Nanobody changes at the surface of a Caballeronia host attachment protein

The surface covered by the starting nanobody comprised the edge of a strand, a proline-rich loop and one face of the following helix. It belonged to a host attachment protein from an unclassified Caballeronia, and the sequence used may be only one domain of that protein.

Target: MTAITWVLAADDSRARIFETRGLKLDLRQIEELRNPAPRAPQSNERDRQFAKTVAEMLERSRVNHRFDRLRLAVEPRFLGTLREYLSIEIQKLVHEDASEDSAGMSARRPF

Starting nanobody: QVQLQESGGGLVQAGGSLRLSCTVSGRTSSDSVTGWFRQAAGKGREFVAAMELRYGITYHTDSVKGRFTISKDSAKNTMYLQMNSLKPEDTAVYYCAHGKVRTGYDDEPPYINWGQGTQVTVSS

Folding the sequences together gives this model.
Amino acid sequence: MTAITWVLAADDSRARIFETRGLKLDLRQIEELRNPAPRAPQSNERDRQFAKTVAEMLERSRVNHRFDRLRLAVEPRFLGTLREYLSIEIQKLVHEDASEDSAGMSARRPF
Amino acid sequence: QVQLQESGGGLVQAGGSLRLSCTVSGRTSSDSVTGWFRQAAGKGREFVAAMELRYGITYHTDSVKGRFTISKDSAKNTMYLQMNSLKPEDTAVYYCAHGKVRTGYDDEPPYINWGQGTQVTVSS
């Protein structure tokens, strides 16, 4: 049985999920969510509320056994907000790659 | 086709409360978002609050934090905006809007269907 890896590529306006069963280069986009609130300067509530949506999507998918491992390719500021809402169970599945998170714009396009 | 009808607007004194309703008819799905926008006289339309229906997460603009609450009655296909601690600056025409949370990022959130609006007037 091959482990299923999800890659979350996200910022404050959009979150995409890519799935692979092995090779990193064989990623297929399986989901995309848009933030329902329009962008606005200094909108902390907008970011927090979208982070809750993304965290809820991940948690429901975890409970339904949709993936075994998770990589975060998330814009750094939004990542800080997102981590506040990730369950402990989700955090245990995170396979961190600090170079991708710190690269900024490339974290939004894992390919 | 999705159609929206707002109701519940009116005149209320500052500090008061009002509940707006948005009755949604037509085909909807859990991948939908329903939201509230407002437009004060002489100003552009601005976002107030929304609920994305798949996960039930609510969104609100900073200026209404702690005062406005969005909720849903699934049995009646109705979305509510509970407005508490109203201020004169909340005076506007309030519009209900419906859109989809879709794949493909090109633009701002796609609100496709709009109601006709309901006037809320808050006197000082």

Residues are numbered sequentially along each chain, without an antibody numbering scheme. All structures and binding effects here were computed, and only experiments could confirm them.

The binder's CDR2 lay along the target helix, helped by framework residues H60, D62 and K65 near target E45 and Q49. Binder V33, F47 and Y111 met the target loop at P36 to P38. Each design was made from, and compared with, the best one so far, called the template. Changes always refer to the binder.

The first design was R54G+Y55K+P110L. In CDR2, R54 had formed a salt bridge with target E31 and Y55 had rested on target E56, M57 and R60, while P110 in CDR3 had no steady contact. The design was predicted to bind much worse, and no reliable pose emerged. Losing an ion pair and an aromatic ring together may have loosened CDR2.

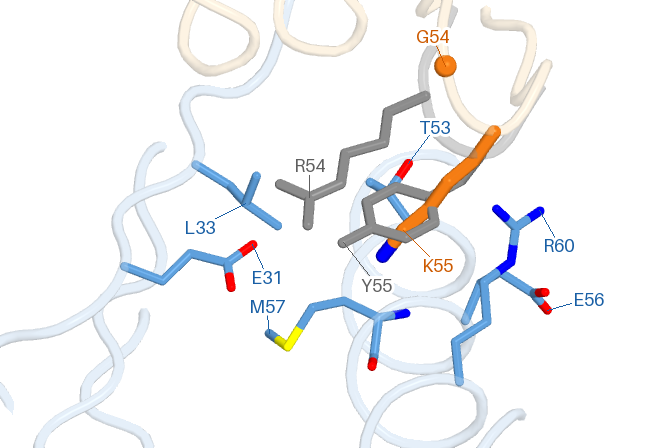
R54G and Y55K on the earlier pose near target E31, E56, M57 and R60, with old side chains gray, new ones orange and target residues blue. The close-ups each come from a single predicted structure, whose polar contacts are dashed; the text counts only contacts that most of the models share.

Y105T replaced a CDR3 tyrosine that only grazed target E32 and R34. This was a better predicted binder and became the template. The backbone of T105 hydrogen-bonded to target R34, so a smaller side chain may have let the loop settle against the strand.

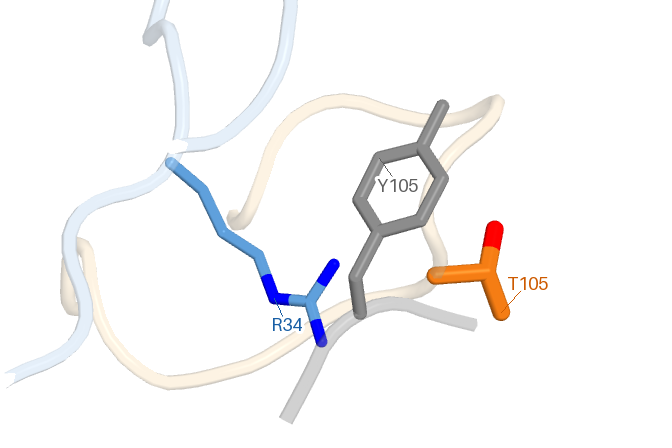
Y105T beside target R34, with the old binder overlaid.

Y55H+I57T+D106S altered two loops. Y55 had covered target L33 and the helix, I57 had lain against target K52 and T53, and D106 had paired with target R14 and R34. Predicted binding was much worse, with no dependable placement. The changes gave up both nonpolar surface and a complementary charge, and their effects could not be separated.

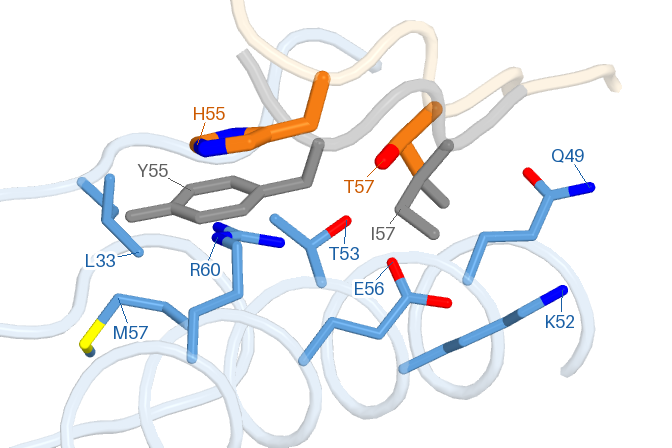
Y55H and I57T near target K52, T53, E56, M57 and R60.

Y55W+I57V+Y111Q changed the same two helix contacts, along with a CDR3 tyrosine that packed on target P36 and hydrogen-bonded to its backbone. The result was a much poorer predicted binder. It adopted a different pose, with W55 on a patch including target R16 and F18, V57 on target A73, and Q111 without a steady partner. Those contacts evidently did not make up for the original site.

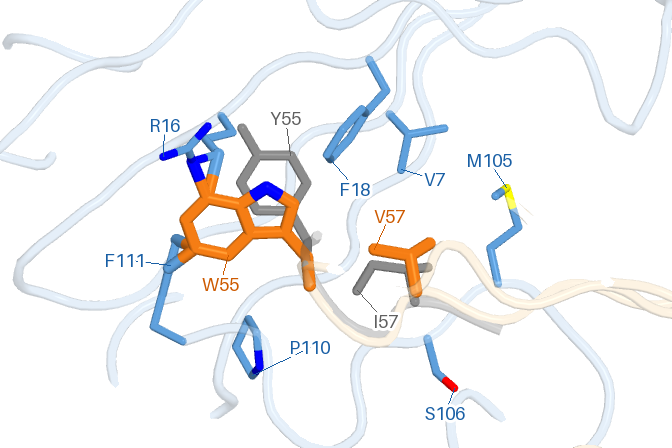
Y55W and I57V in the new pose near target R16, F18 and F111, with the old binder overlaid.

Y55N changed only the tyrosine spanning target L33, E56, M57 and R60. It was predicted to bind much worse. N55 hydrogen-bonded to target E56 but reached none of the other three, and binder R54 lost its salt bridge and sat near the like-charged target R60. The broad ring probably both covered the helix and positioned its neighbor.

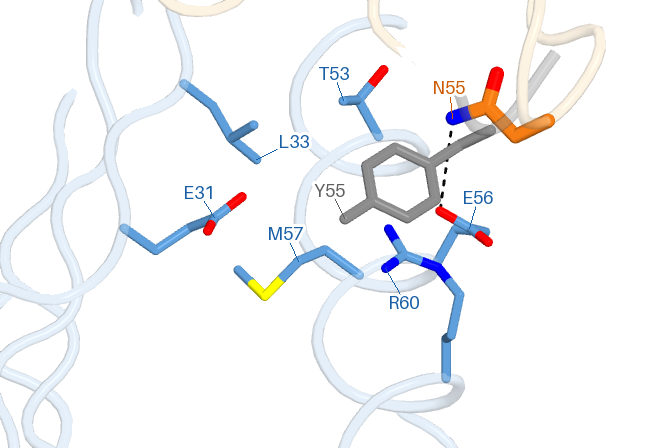
Y55N near target L33, E56, M57 and R60.

Y111L put leucine in place of the tyrosine on target P36. This design was a much poorer predicted binder and could not be placed with confidence. Aromatic rings pack well against proline, and leucine offers neither a ring nor a hydroxyl, which may explain the loss.

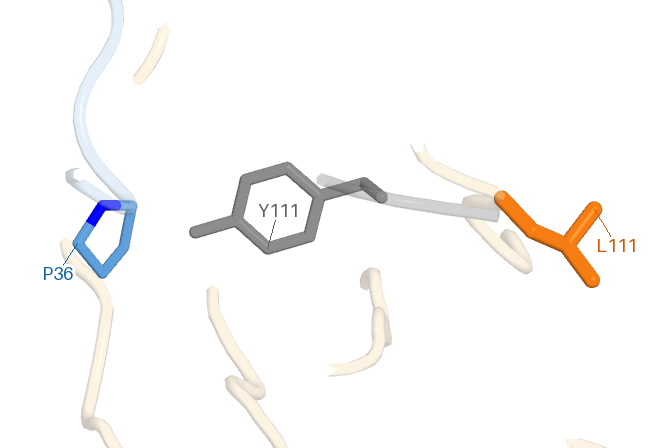
Y111L beside target P36, on the earlier pose.

I57R+T58A+Y59R rewrote a stretch of CDR2. I57 had touched target K52 and T53, and T58 had brushed target Q49. Y59 had packed on target P36, Q49 and F50, with hydrogen bonds to T53 and the Q49 backbone. The design was predicted to bind much worse and had no trustworthy pose. Arginines may have been ill suited to a partly nonpolar surface bordered by target K52.

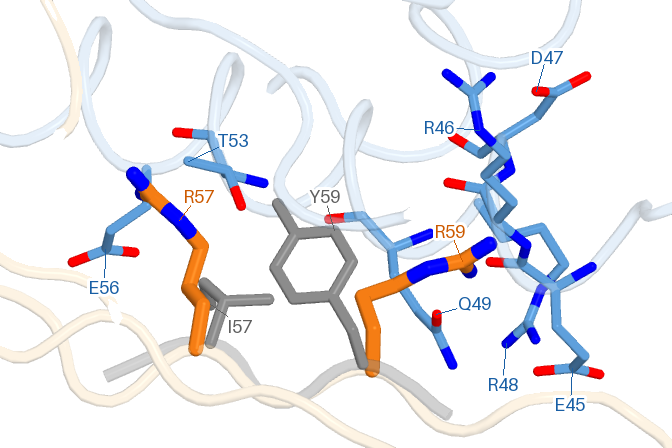
I57R and Y59R on the earlier pose near target R46, Q49 and T53.

R102L+T105H+D106A lay entirely in CDR3. R102 had made a salt bridge with target E31, T105 a backbone hydrogen bond to target R34, and D106 salt bridges with target R14 and R34. It was a poorer predicted binder. L102 packed on target L33 and A106 on target R14, while H105 hardly met target R34. The new packing apparently did not repay the lost polar contacts.

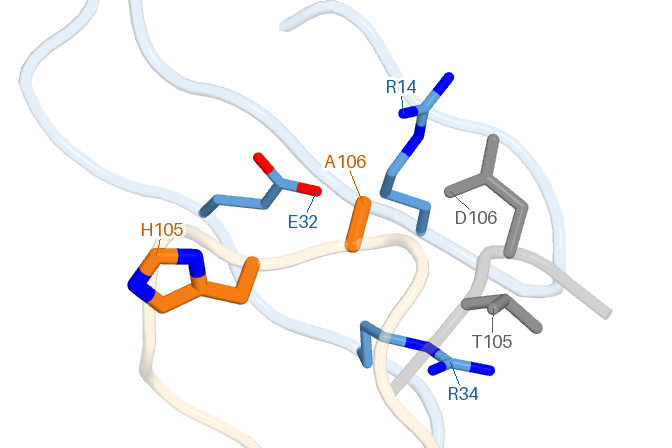
T105H and D106A near target R14, E32 and R34, with the old binder overlaid.

In V101W+D107Y+Y111M, V101 had been paired backbone to backbone with target R34, D107 had skimmed target R39, and Y111 had held target P36. The prediction was for much worse binding, without a settled pose. Losing Y111 could have been enough, so little was learned about the other two changes.

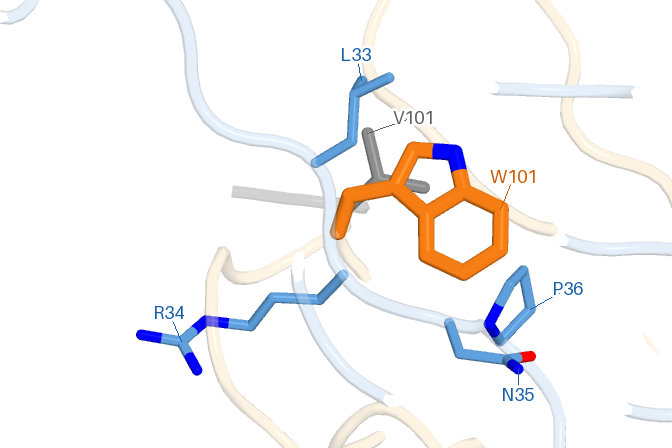
V101W on the earlier pose, beside target L33 to P36.

Y55F+I57V+Y59R changed three CDR2 residues that had lined the target helix from Q49 to R60. A much poorer predicted binder resulted, with no convincing pose. Two changes were conservative, which cast suspicion on arginine replacing the well-connected Y59, though this design did not isolate it.

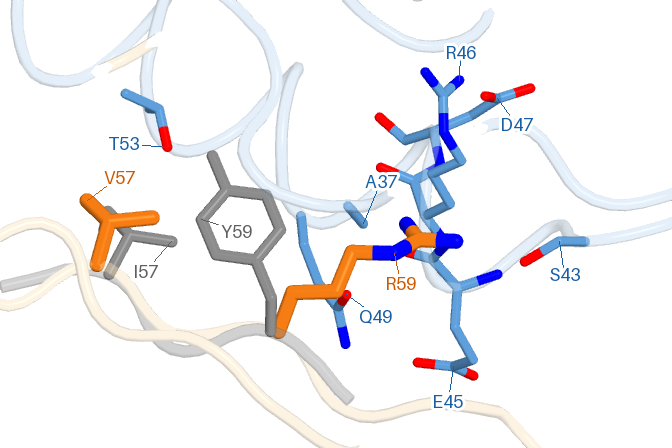
I57V and Y59R on the earlier pose near target E45, Q49 and T53.

Y55S+P110I+Y111F involved the tyrosines on the target helix and loop, plus a proline in faint contact with target N35 and P36. It was predicted to bind much worse, and its position was uncertain. Serine removed the ring at 55 and phenylalanine the hydroxyl at 111, and either loss might have mattered.

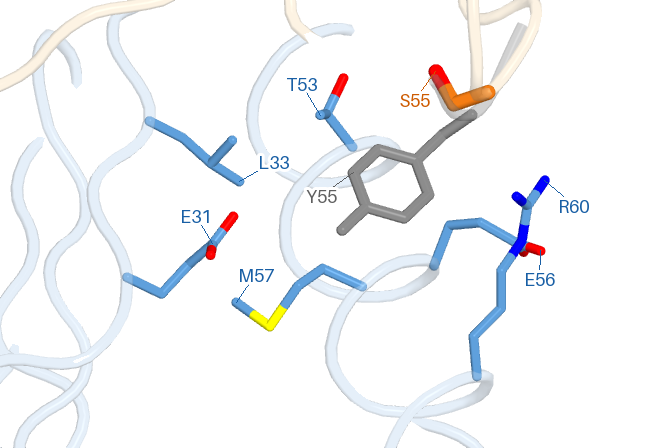
Y55S on the earlier pose near target E56, M57 and R60.

Y55M offered a flexible, nonpolar side chain where tyrosine had covered target L33, E56, M57 and R60. This was a much poorer predicted binder. M55 still reached the three helix residues, but binder Y59 and H60 lost hydrogen bonds to target Q49 and E45, respectively. Tyrosine's particular shape may have kept the neighboring segment aligned.

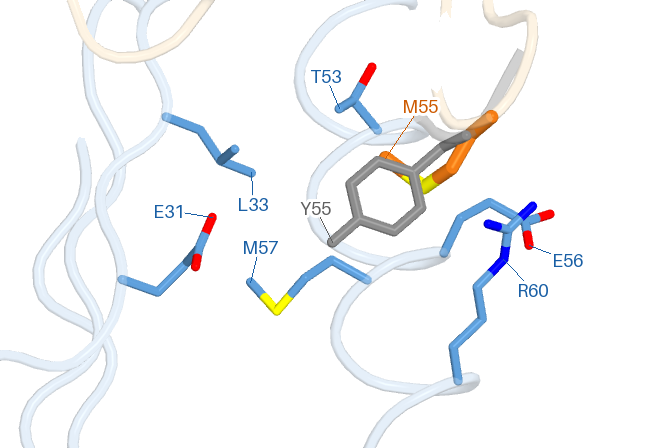
Y55M near target L33, E56, M57 and R60.

R102Y+T103Q+D107Y changed CDR3, where R102 had paired with target E31, the T103 backbone had bonded to target R34, and D107 had just reached target R39. The design was predicted to bind better and became the template. Y102 packed on target L33, Q103 formed a backbone-to-backbone hydrogen bond with target E32, and Y107 only grazed target R34. Binder V101 gained packing on target P36 and binder E52 on target T53, although binder R54, Y55 and G104 lost backbone hydrogen bonds. A closer fit along the strand was a plausible reason, but the credit belonged to the three changes together.

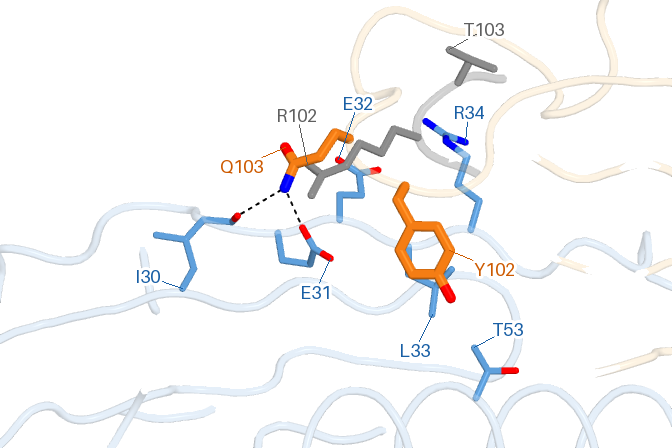
R102Y and T103Q along target E31 to R34.

I57Q+T58H+V101F followed. I57 had rested on target T53, T58 had brushed target Q49, and V101 had packed on target L33 and P36 while bonding to the R34 backbone. Predicted binding was worse. F101 kept those contacts and added packing on target R34 and T53, Q57 touched target K52 and T53, and H58 remained peripheral. However, binder Y59 lost its bond to the target Q49 backbone and binder E52 left target T53, so the extra bulk may have displaced CDR2.

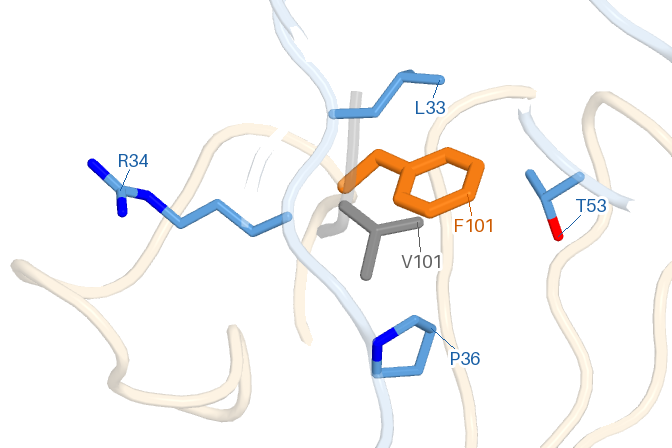
V101F among target L33, R34, P36 and T53.

Y59L changed only the tyrosine that packed on target P36, Q49 and F50 and hydrogen-bonded to Q49 and T53. It was a much poorer predicted binder, lacking any reliable pose. Nonpolar character alone seemed insufficient for a residue that bridged loop and helix.

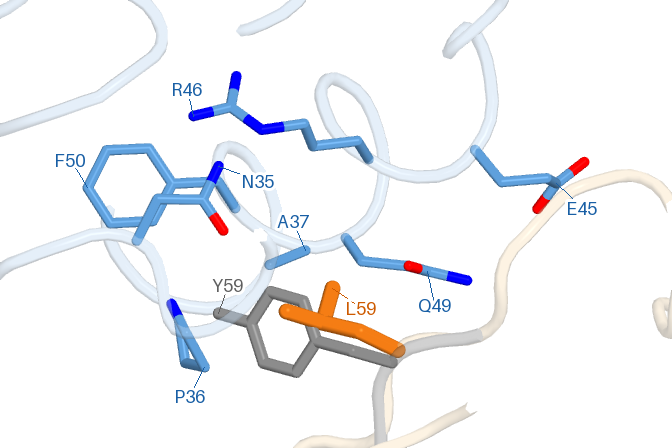
Y59L on the earlier pose near target P36, Q49 and F50.

T58N+Y59H+T105R changed that bridging tyrosine and two threonines, which by then only brushed the target, T58 at Q49 and T105 at E32 and R34. The design was predicted to bind much worse. H59 kept target P36, Q49 and the hydrogen bond to T53, but lost F50 and the bond to the Q49 backbone. N58 and R105 made little contact. The smaller ring may have underfilled the site, and R105 brought a positive charge toward target R34.

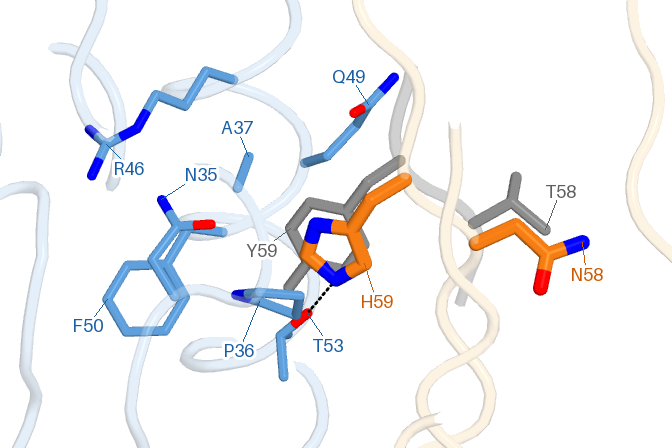
T58N and Y59H near target P36, Q49, F50 and T53.

Y55E placed an acid where tyrosine had lain on target E56, M57 and R60. Binding was predicted to be much worse, and no clear pose was found. Any attraction to target R60 was probably outweighed by the missing ring and the nearby negative charge of target E56.

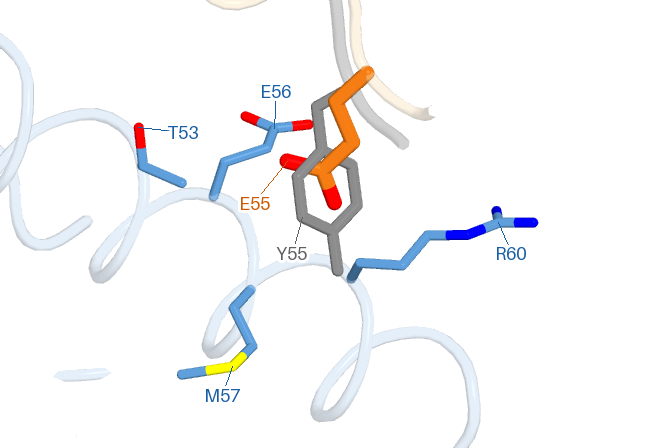
Y55E on the earlier pose near target E56, M57 and R60.

Y102L replaced the ring that packed on target L33. This gave a much poorer predicted binder. L102 touched target E32 instead, and binder V101 lost both its backbone bond to target R34 and its packing on target P36. Leucine had reached target L33 in an earlier design, so tyrosine's advantage probably lay in holding this version of CDR3 in register.

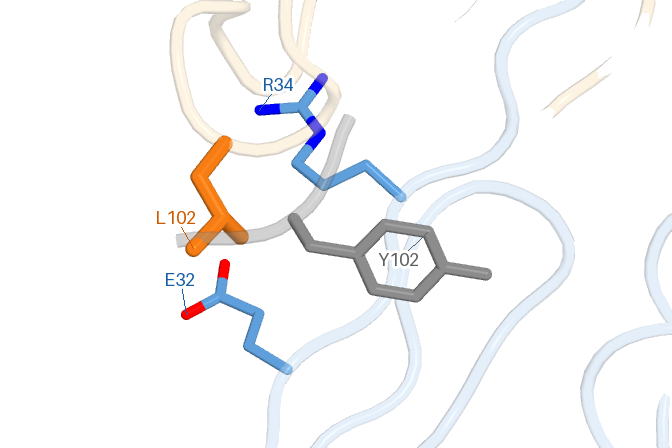
Y102L near target E32 and R34, with the old binder overlaid.

Y111V substituted a short, branched residue for the tyrosine that packed on and hydrogen-bonded to target P36. It was predicted to bind much worse and yielded no dependable pose. Like leucine, valine presumably could replace neither the ring nor the hydroxyl.

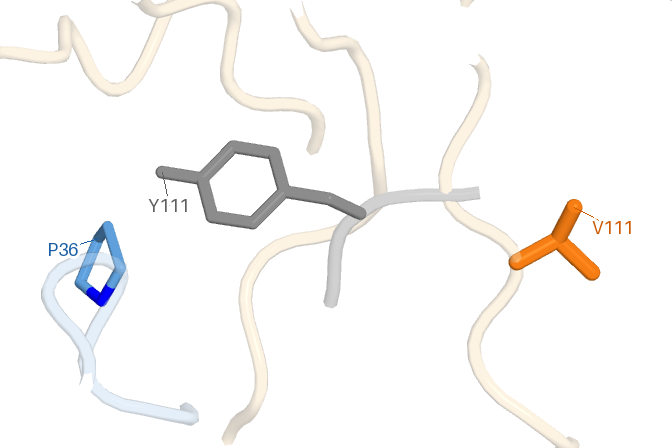
Y111V beside target P36, on the earlier pose.

The best design overall carried R102Y+T103Q+Y105T+D107Y, all in CDR3. It was a much better predicted binder than the starting nanobody, and its interface was modelled with confidence.

Final nanobody: QVQLQESGGGLVQAGGSLRLSCTVSGRTSSDSVTGWFRQAAGKGREFVAAMELRYGITYHTDSVKGRFTISKDSAKNTMYLQMNSLKPEDTAVYYCAHGKVYQGTDYEPPYINWGQGTQVTVSS

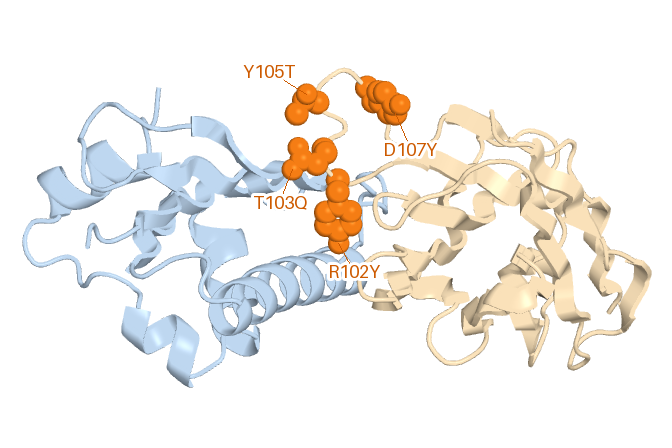
The final complex, with the target pale blue, the binder pale orange and the side chains that differ from the start as orange spheres.

For this target, the predictions favored tyrosine at four binder positions: 55 across target E56, M57 and R60, 59 between target P36 and the helix, 102 on target L33, and 111 on target P36. Each had at least one single replacement that made predicted binding much worse. They also favored a CDR3 whose backbone paired with target E32 and R34, with a compact valine at 101 and threonine rather than tyrosine at 105. Q103 and Y107 were supported only as part of a combination.

The favored design also kept binder R54 paired with target E31, I57 on target T53, V33, F37 and F47 against the target loop, and H60, D62 and K65 around target E45, though none of these was tested alone. The predictions argued against trading the four tyrosines for aliphatic residues, and against a small polar or acidic residue at 55. Less directly, they discouraged arginine at 59 and added bulk at 101.